# Substitutions in a minibinder against an AraC effector-binding domain-containing protein

Our target was an AraC effector-binding domain-containing protein from Paracoccaceae.

Target sequence: MGYEISVRELGAVRLAGVLHRGDYRKLGSSFERLRDLLAPGDWAQVRRAAAVGHDNPRHIAEADLRAHACVLVTEAFALRPPFEEIRYPAGRYAVMLLRGPCDQLPETGRRFIEDWLAVSGEAAAGPAPYEVYLNDPRDTPPAELLTEVRLPLV

Starting binder: KELILHLKIGDYPIYVHIILDKDGDSVYVKVTIIVTDPNGKKKTFEMETTDLDGYKEQADAVFQKVRDYLKQQLPPEFDTRVDLLVRMLREFMN

Here is the predicted structure of the unmutated complex.
């Protein structure tokens, strides 16, 4: 398991996602639903799987947690129900690269970014971080999974 | 497990690289912390060990040297951020 945290300038992103309620460890079922909703022609506009955890599990009861299971898409992606759009602006981000199983890291990852913010003197801009999955869990051993947690900074 | 940090406190960039590989009865630990001053001069704090019983104390000795150096170099308004850095590094060793 590994963590790398730095500040990076990132481009704007467009996410198309489906709402997930409850335990973030069950987000895999929402990704299965997302894949079933994508038409064969959509895949030309899809880049990477992503997720947005809107609520901090340290402060919100499990039954009330909200997330989106997402794909990063181009501007040409045909948005339609039940897909919901989430946009992140170009700008400065705290980026944490995580190596290891994703389901073990969401709360730990948020804590490391928060500690890093306090040490660095950086300030979160307000929006929830988004996660980008850099390799495919279907063909990657869990110990080799790569996830980027991207938190907008002021 | 592995930790890499890129941050600044004041005008001092800080790079941290910690490797902690613990496997039953064995451990490998490597700590490298590089502090760069405003003139670009680097000071390296490091340790490496396989000592299962002593690695935490050895890492903490490095963290204390970094703390002392940074507090000597920086105005006291940064003391809280220096102490938070050390706490973050200590927590990683657990």
């Amino acid at each position: 398991m590994g963590y790398e945290i730095s500040v990076r300038e990132l481009g704007a992103v467009r996410l198309a996602g489906v709402l997930h309620r409850g335990d973030y460890r069950k987000l895999g079922s929402s990704f299965e639903r997302l894949r079933d909703l994508l038409a064969p022609g959509d895949w030309a506009q899809v880049r990477r799987a992503a997720a947005v955890g809107h609520d901090n599990p340290r402060h919100i009861a499990e039954a009330d947690l909200r997330a989106h299971a997402c794909v990063l898409v181009t501007e040409a992606f045909a948005l339609r129900p039940p897909f919901e759009e989430i946009r992140y602006p170009a700008g400065r981000y705290a980026v944490m690269l995580l190596r290891g199983p994703c389901d073990q890291l969401p709360e730990t990852g948020r804590r490391f970014i928060e500690d890093w913010l306090a040490v660095s003197g950086e300030a979160a801009a307000g929006p929830a971080p988004y996660e980008v999955y850099l390799n495919d869990p279907r063909d990657t051993p869990p110990a080799e999974l790569l996830t980027e947690v991207r938190l907008p900074l002021v | 497990k592995e930790l890499i940090l890129h941050l600044k406190i004041g005008d001092y960039p800080i790079y941290v690289h910690i490797i902690l590989d613990k496997d039953g009865d064995s451990v490998y630990v490597k700590v490298t912390i590089i502090v760069t001053d405003p003139n670009g001069k680097k000071k390296t704090f490091e340790m490496e060990t396989t000592d299962l019983d002593g690695y935490k104390e050895q890492a903490d000795a490095v963290f204390q040297k970094v703390r002392d150096y940074l507090k000597q170099q920086l105005p006291p308004e940064f003391d809280t951020r220096v102490d938070l850095l050390v706490r973050m590094l200590r927590e990683f060793m657990n």

Every structure and every change in binding described here came from computation, and none was measured.

## 1. L3I+I9M

L3I+I9M was predicted to bind about as well as the starting design, which remained the template, our best design so far. In the binder's first strand, L3 had only grazed target Y3, whereas I3 rested against target F112. Binder L7 meanwhile lost contact with target W116, so gains and losses may have cancelled. M9, like I9, hardly reached target V119.

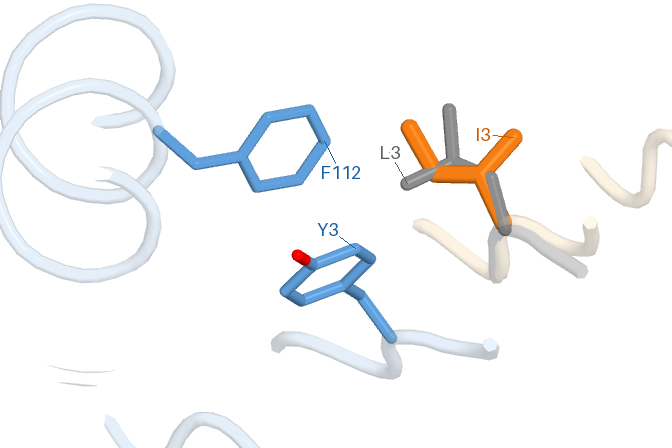
L3I beside target Y3 and F112, with the old side chain in gray, the new one in orange and the target's residues in blue. Throughout, dashed lines are the polar contacts of just the one model drawn; the text follows the consensus of the predictions, so the two can differ.

## 2. L3H

L3H alone was expected neither to help nor to hurt, and the template stayed. The histidine ring packed against target Y3, but binder L5 slipped away from target I5. Again, we may be seeing one contact traded for another.

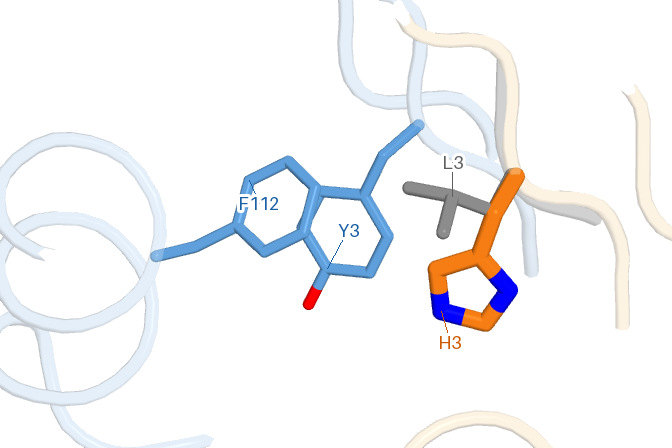
L3H with target Y3 and F112.

## 3. K1S+M88F

With K1S+M88F, predicted binding hardly moved, so neither substitution was kept. Serine, like lysine, just brushed target M1. In the binder's second helix, F88 covered the same target residues as methionine had: F112, D115 and W116. Binder L3 gained packing against target Y3, while binder H6 and L7 lost their contacts with target W116.

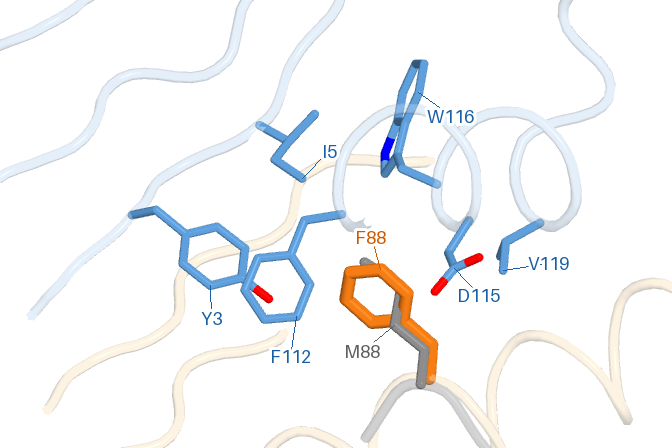
M88F among target Y3, I5, F112, D115, W116 and V119.

## 4. E2K+L5M+L85I

E2K+L5M+L85I was predicted to bind far worse and was dropped. The variant had no reliable placement on the target, so we can only consider the template's contacts. Binder E2 paired through its backbone with target M1 and Y3, binder L5 lay against target I5, and binder L85 against target V119. The charge reversal or either reshaped hydrophobic side chain could have been responsible.

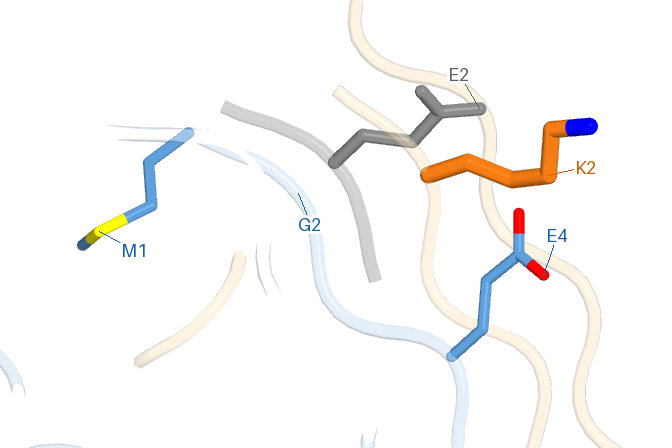
E2K near target M1, G2 and E4.

## 5. E2D+R81A+L85F

E2D+R81A+L85F was expected to hurt badly, and without a dependable bound structure it was set aside. In the template's second helix, R81 hydrogen-bonded to the backbone of target V119 and S120, at the end of a target helix. Alanine cannot offer such side-chain bonds. That is a plausible cost, though the shorter acid at binder position 2 and the bulkier ring at 85 came with it.

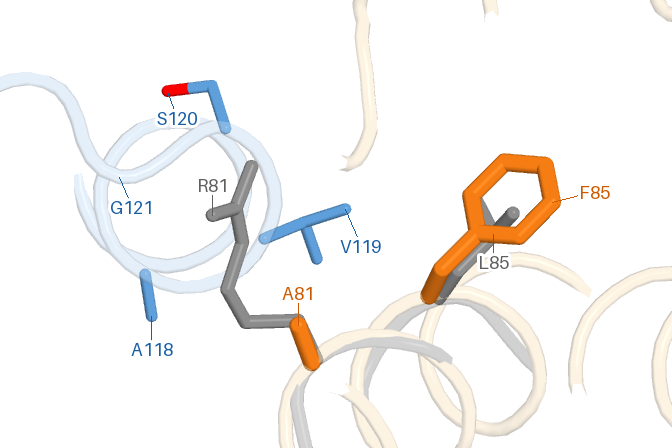
R81A and L85F, overlaid on the earlier design's pose, with target A118, V119, S120 and G121.

## 6. K1Y+I9D+L85M

Much worse binding was also predicted for K1Y+I9D+L85M, which could not be placed with confidence and was discarded. Binder K1 and I9 had scarcely touched the target, while binder L85 packed against target V119. Methionine may have fitted there less well, or a charge replacing I9 may have unsettled the binder's own fold.

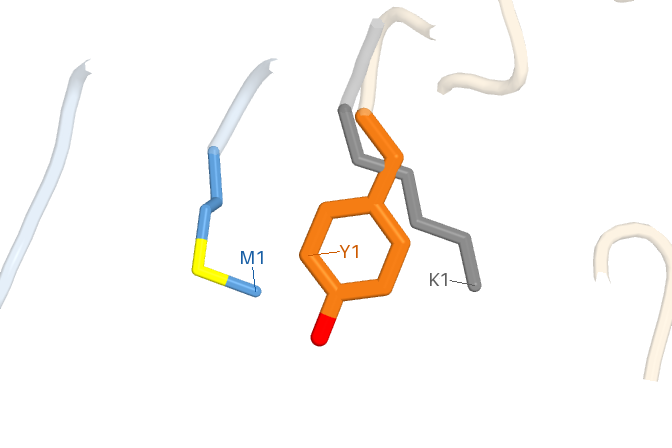
K1Y next to target M1.

## 7. L5Y+R81H+M88N

L5Y+R81H+M88N was expected to hurt severely, and the template was unchanged. No trustworthy pose emerged. Tyrosine added bulk where binder L5 met target I5, and histidine lacked the reach of binder R81. Asparagine put a small polar group where binder M88 had lain against target F112 and W116. Any of these could have disrupted the fit.

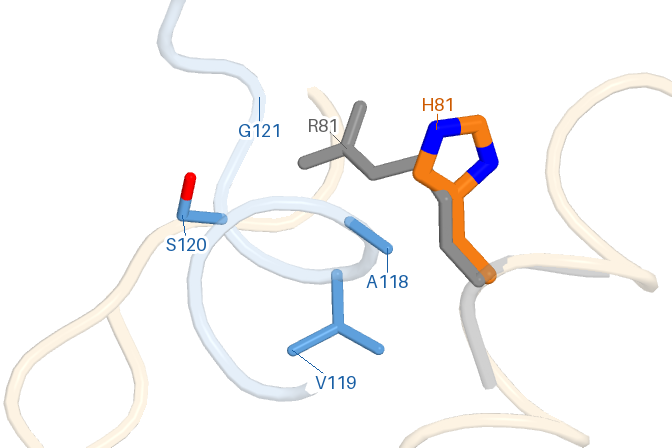
R81H with target A118, V119, S120 and G121.

## 8. L3Y+L7F+M88F

L3Y+L7F+M88F was predicted to bind far better and became the new template. Binder Y3 packed against target G2 and Y3, where leucine had made only glancing contact. Binder F7 kept leucine's target partners, W116 and V119. Binder F88 lay against target R111, D115 and W116, with a backbone hydrogen bond to R111. Elsewhere, binder F92 reached target R111 and binder R81 reached target G121.

Broad aromatic rings probably filled this surface more fully. But remember that M88F brought no predicted gain alongside K1S, so the credit belongs to the combination.

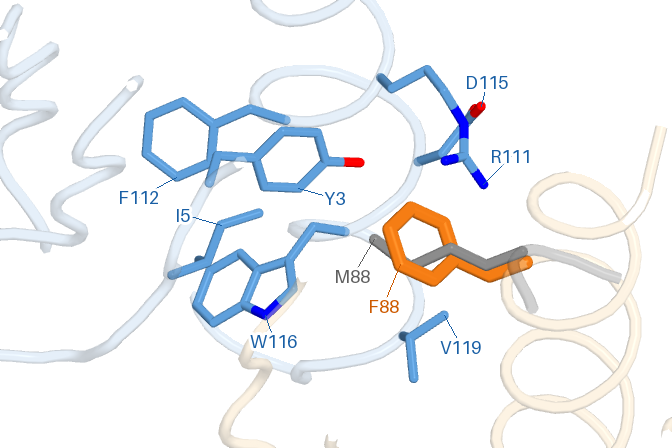
M88F surrounded by target Y3, I5, R111, F112, D115, W116 and V119.

## 9. K1S

K1S on its own was expected to help, and it joined the template. Lysine had hardly touched target M1, but serine now hydrogen-bonded to that residue's backbone, perhaps securing the end of the strand. In trial 3, the same substitution had made no such bond, which suggests that its value depended on the surrounding residues.

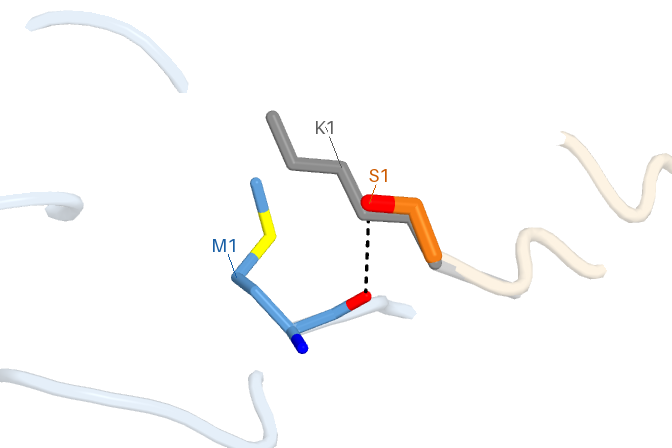
K1S beside target M1.

## 10. I9F+R81Q+L85I

I9F+R81Q+L85I was predicted to bind much worse and was not retained. Binder Q81 still hydrogen-bonded to the backbone of target V119, but lost arginine's contacts with target S120 and G121. Binder I85 only skimmed target V119, and F9 gained nothing over isoleucine. Binder L84 left target A118, while binder F88 lost its hydrogen bond to target R111 and picked up target V119. Together, these changes suggest a loosened helix-to-helix fit.

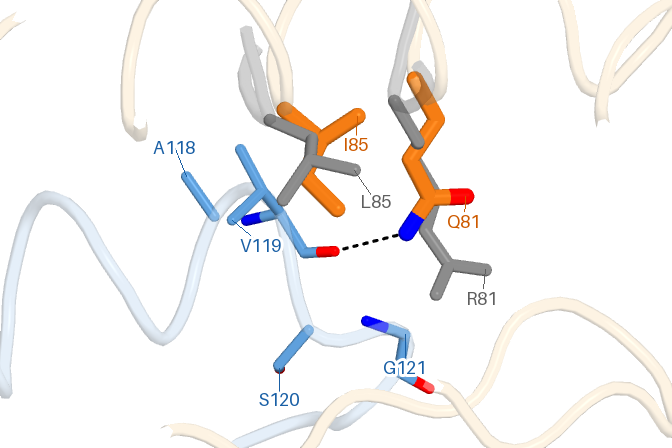
R81Q and L85I facing target A118, V119, S120 and G121.

## 11. L84W+L85Y+F88D

For L84W+L85Y+F88D, the prediction was far worse binding with no credible pose, so the template stood. Large rings replaced the binder leucines that touched target A118 and V119, possibly crowding them. Aspartate at binder position 88 removed a ring from target W116 and risked repelling target D115.

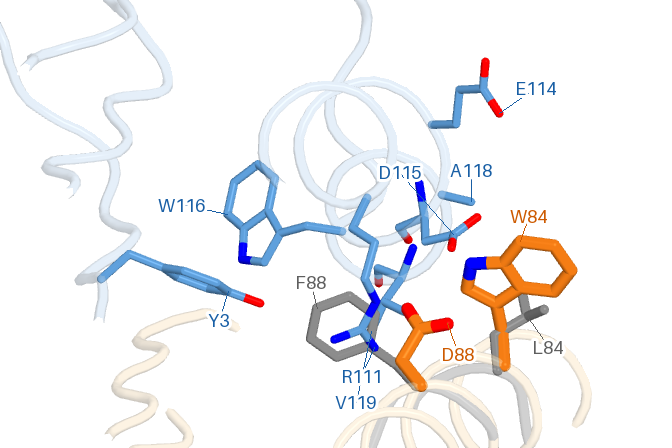
F88D and L84W, overlaid on the earlier design's pose, with target Y3, R111, E114, D115, W116, A118 and V119.

## 12. L5K+L85Y+F88Y

L5K+L85Y+F88Y was expected to hurt greatly and was rejected, its placement being uncertain. Lysine brought a charge to where binder L5 packed against target Y3 and I5. The tyrosines added bulk and hydroxyl groups facing target V119 and W116. Burying polar groups without partners is usually costly, though we cannot separate the substitutions here.

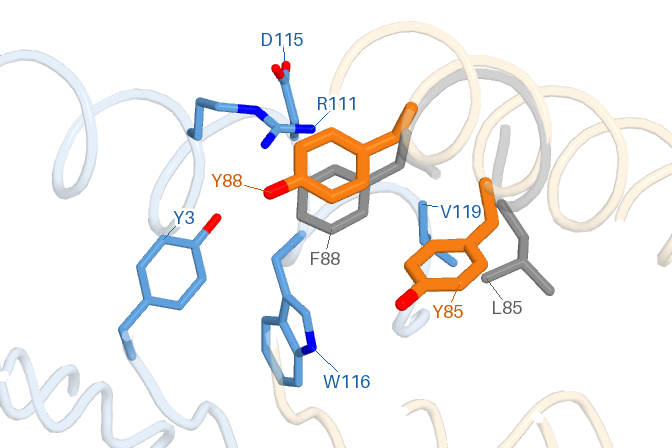
F88Y and L85Y, overlaid on the earlier design's pose, with target Y3, R111, D115, W116 and V119.

## 13. H6V+F92D

H6V+F92D was predicted to bind far worse, and neither substitution went forward. Binder V6 preserved the backbone hydrogen bonds to target I5 and W116 but lost histidine's hydrogen bond to target E4. Binder D92 traded phenylalanine's packing on target Y3 for a hydrogen bond to it and a salt bridge with target R111. Notice that the new polar contacts apparently failed to make up for what was lost.

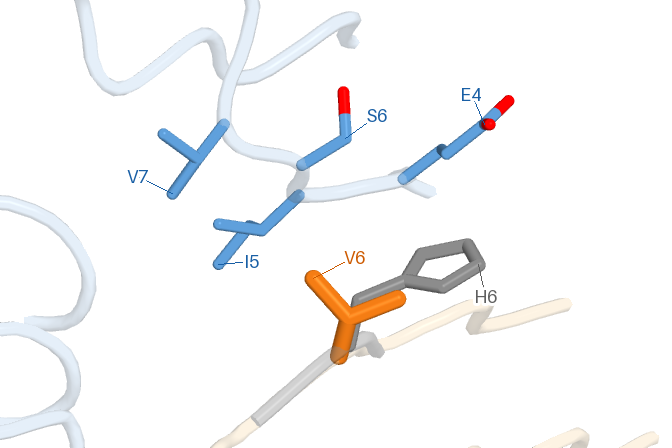
H6V opposite target E4, I5, S6 and V7.

## 14. S1N+F88N

A large loss in predicted binding followed S1N+F88N, which had no convincing pose and was abandoned. Binder S1 had hydrogen-bonded to target M1, and binder F88 had covered target R111, D115 and W116. As in trial 7, asparagine at 88 may have been too small and polar, although it was never tested alone.

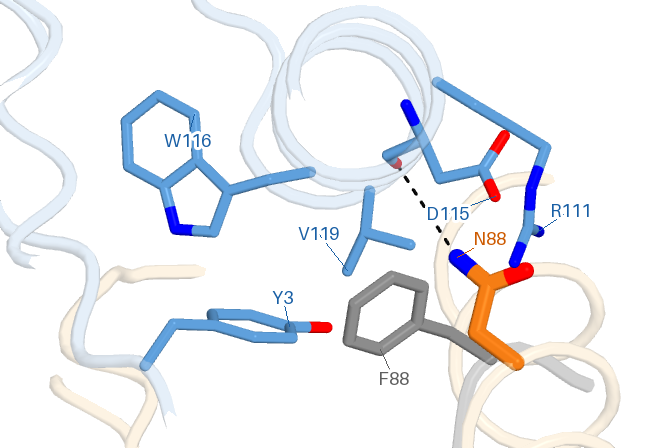
F88N with target Y3, R111, D115, W116 and V119.

## 15. E91G

E91G was expected to hurt, so the template kept its glutamate. Binder E91 had formed a salt bridge with target R111 while sitting near the like-charged target D115. Glycine removed both interactions and hardly touched R111. Binder L5 also lost target Y3, and binder H6 lost its backbone bond to target W116. Glycine's flexibility may have weakened the binder's helix.

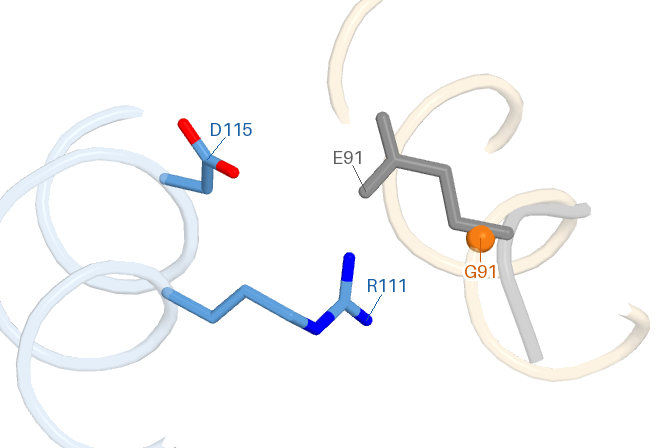
E91G near target R111 and D115.

## 16. Y3M+K8L

Y3M+K8L was predicted to bind much worse and was left behind. Binder M3 still packed on target Y3 but no longer covered target M1 and G2. Binder L8, like lysine, merely grazed target S120. Along the strand, binder S1 and H6 lost hydrogen bonds to target M1 and W116, respectively. The tyrosine ring may have helped seat this strand, though an effect of K8L cannot be excluded.

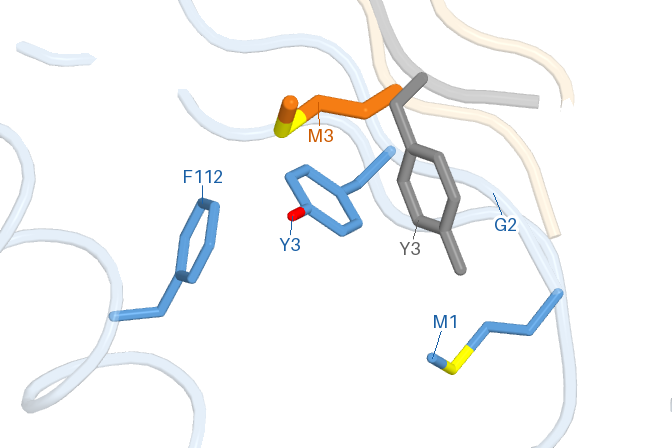
Y3M with target M1, G2, Y3 and F112.

## 17. S26K+E91D

S26K+E91D was expected to help, and both substitutions entered the template. Position 26, in the binder's third strand, had no persistent target contact before or after. Binder D91 lost the salt bridge with target R111 and stayed close to target D115. The contacts do not explain this gain. They do caution us against blaming the E91G result on that salt bridge alone.

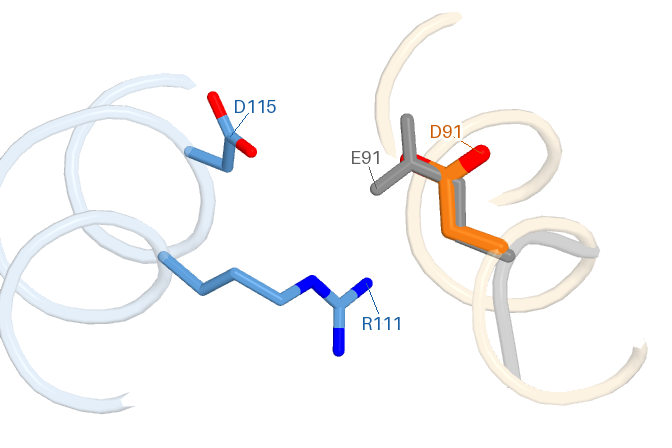
E91D beside target R111 and D115.

## 18. R81H+L84Q+L85N

R81H+L84Q+L85N was predicted to bind far worse, gave no reliable complex, and was not adopted. Polar amides replaced the binder leucines against target A118 and V119, while histidine shortened the side chain that had reached the backbone of target V119 and S120. The likely cost was losing both hydrophobic packing and hydrogen bonding at the end of the target's helix.

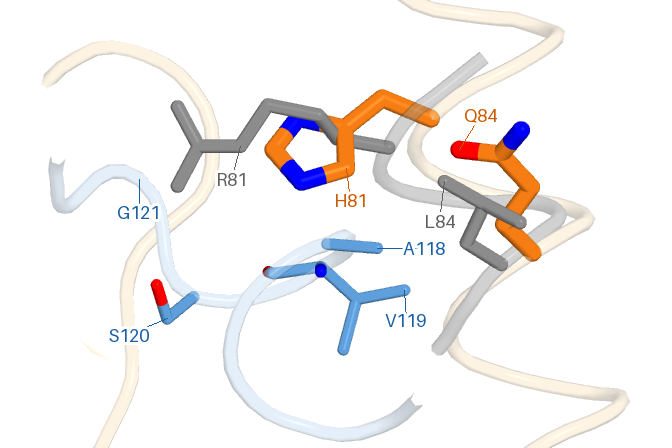
R81H and L84Q with target A118, V119, S120 and G121.

## The resulting design

The best design overall came from trial 17 and carried K1S+L3Y+L7F+S26K+M88F+E91D. It was predicted to bind far better than the starting design, with a confidently modelled interface.

Final binder: SEYILHFKIGDYPIYVHIILDKDGDKVYVKVTIIVTDPNGKKKTFEMETTDLDGYKEQADAVFQKVRDYLKQQLPPEFDTRVDLLVRFLRDFMN

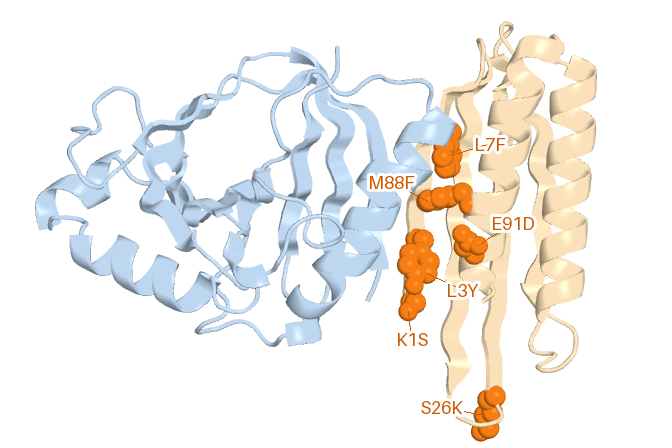
The whole final complex, with the target in pale blue, the binder in pale orange and the side chains that differ from the start as orange spheres.

## What this target wants from a binder

First, the predictions favored a strand paired along the target's N-terminal strand, with binder E2, I4 and H6 supplying backbone hydrogen bonds. They favored hydrophobic L5 against target Y3 and I5, and a side chain at binder position 6 able to hydrogen-bond with target E4. Serine was preferred to lysine at binder position 1, although its hydrogen bond was not seen in the final model.

Second, they favored aromatic residues in combination: binder Y3 against target G2 and Y3, binder F7 against target W116 and V119, and binder F88 against target R111, D115 and W116. Binder F92 added packing on target Y3.

Third, they favored keeping binder R81 to reach the backbone of target V119 and S120, with binder L84 and L85 against target A118 and V119. Every variant altering these positions was predicted to bind far worse, though each carried several substitutions.

The predictions argued against small polar or charged residues at binder position 88, polar or bulky replacements for the interface leucines at 5, 84 and 85, and glycine at 91. Nor was a salt bridge to target R111 enough to mark out a better design. What they favored most consistently was preserving the strand pairing and the close hydrophobic fit beside it.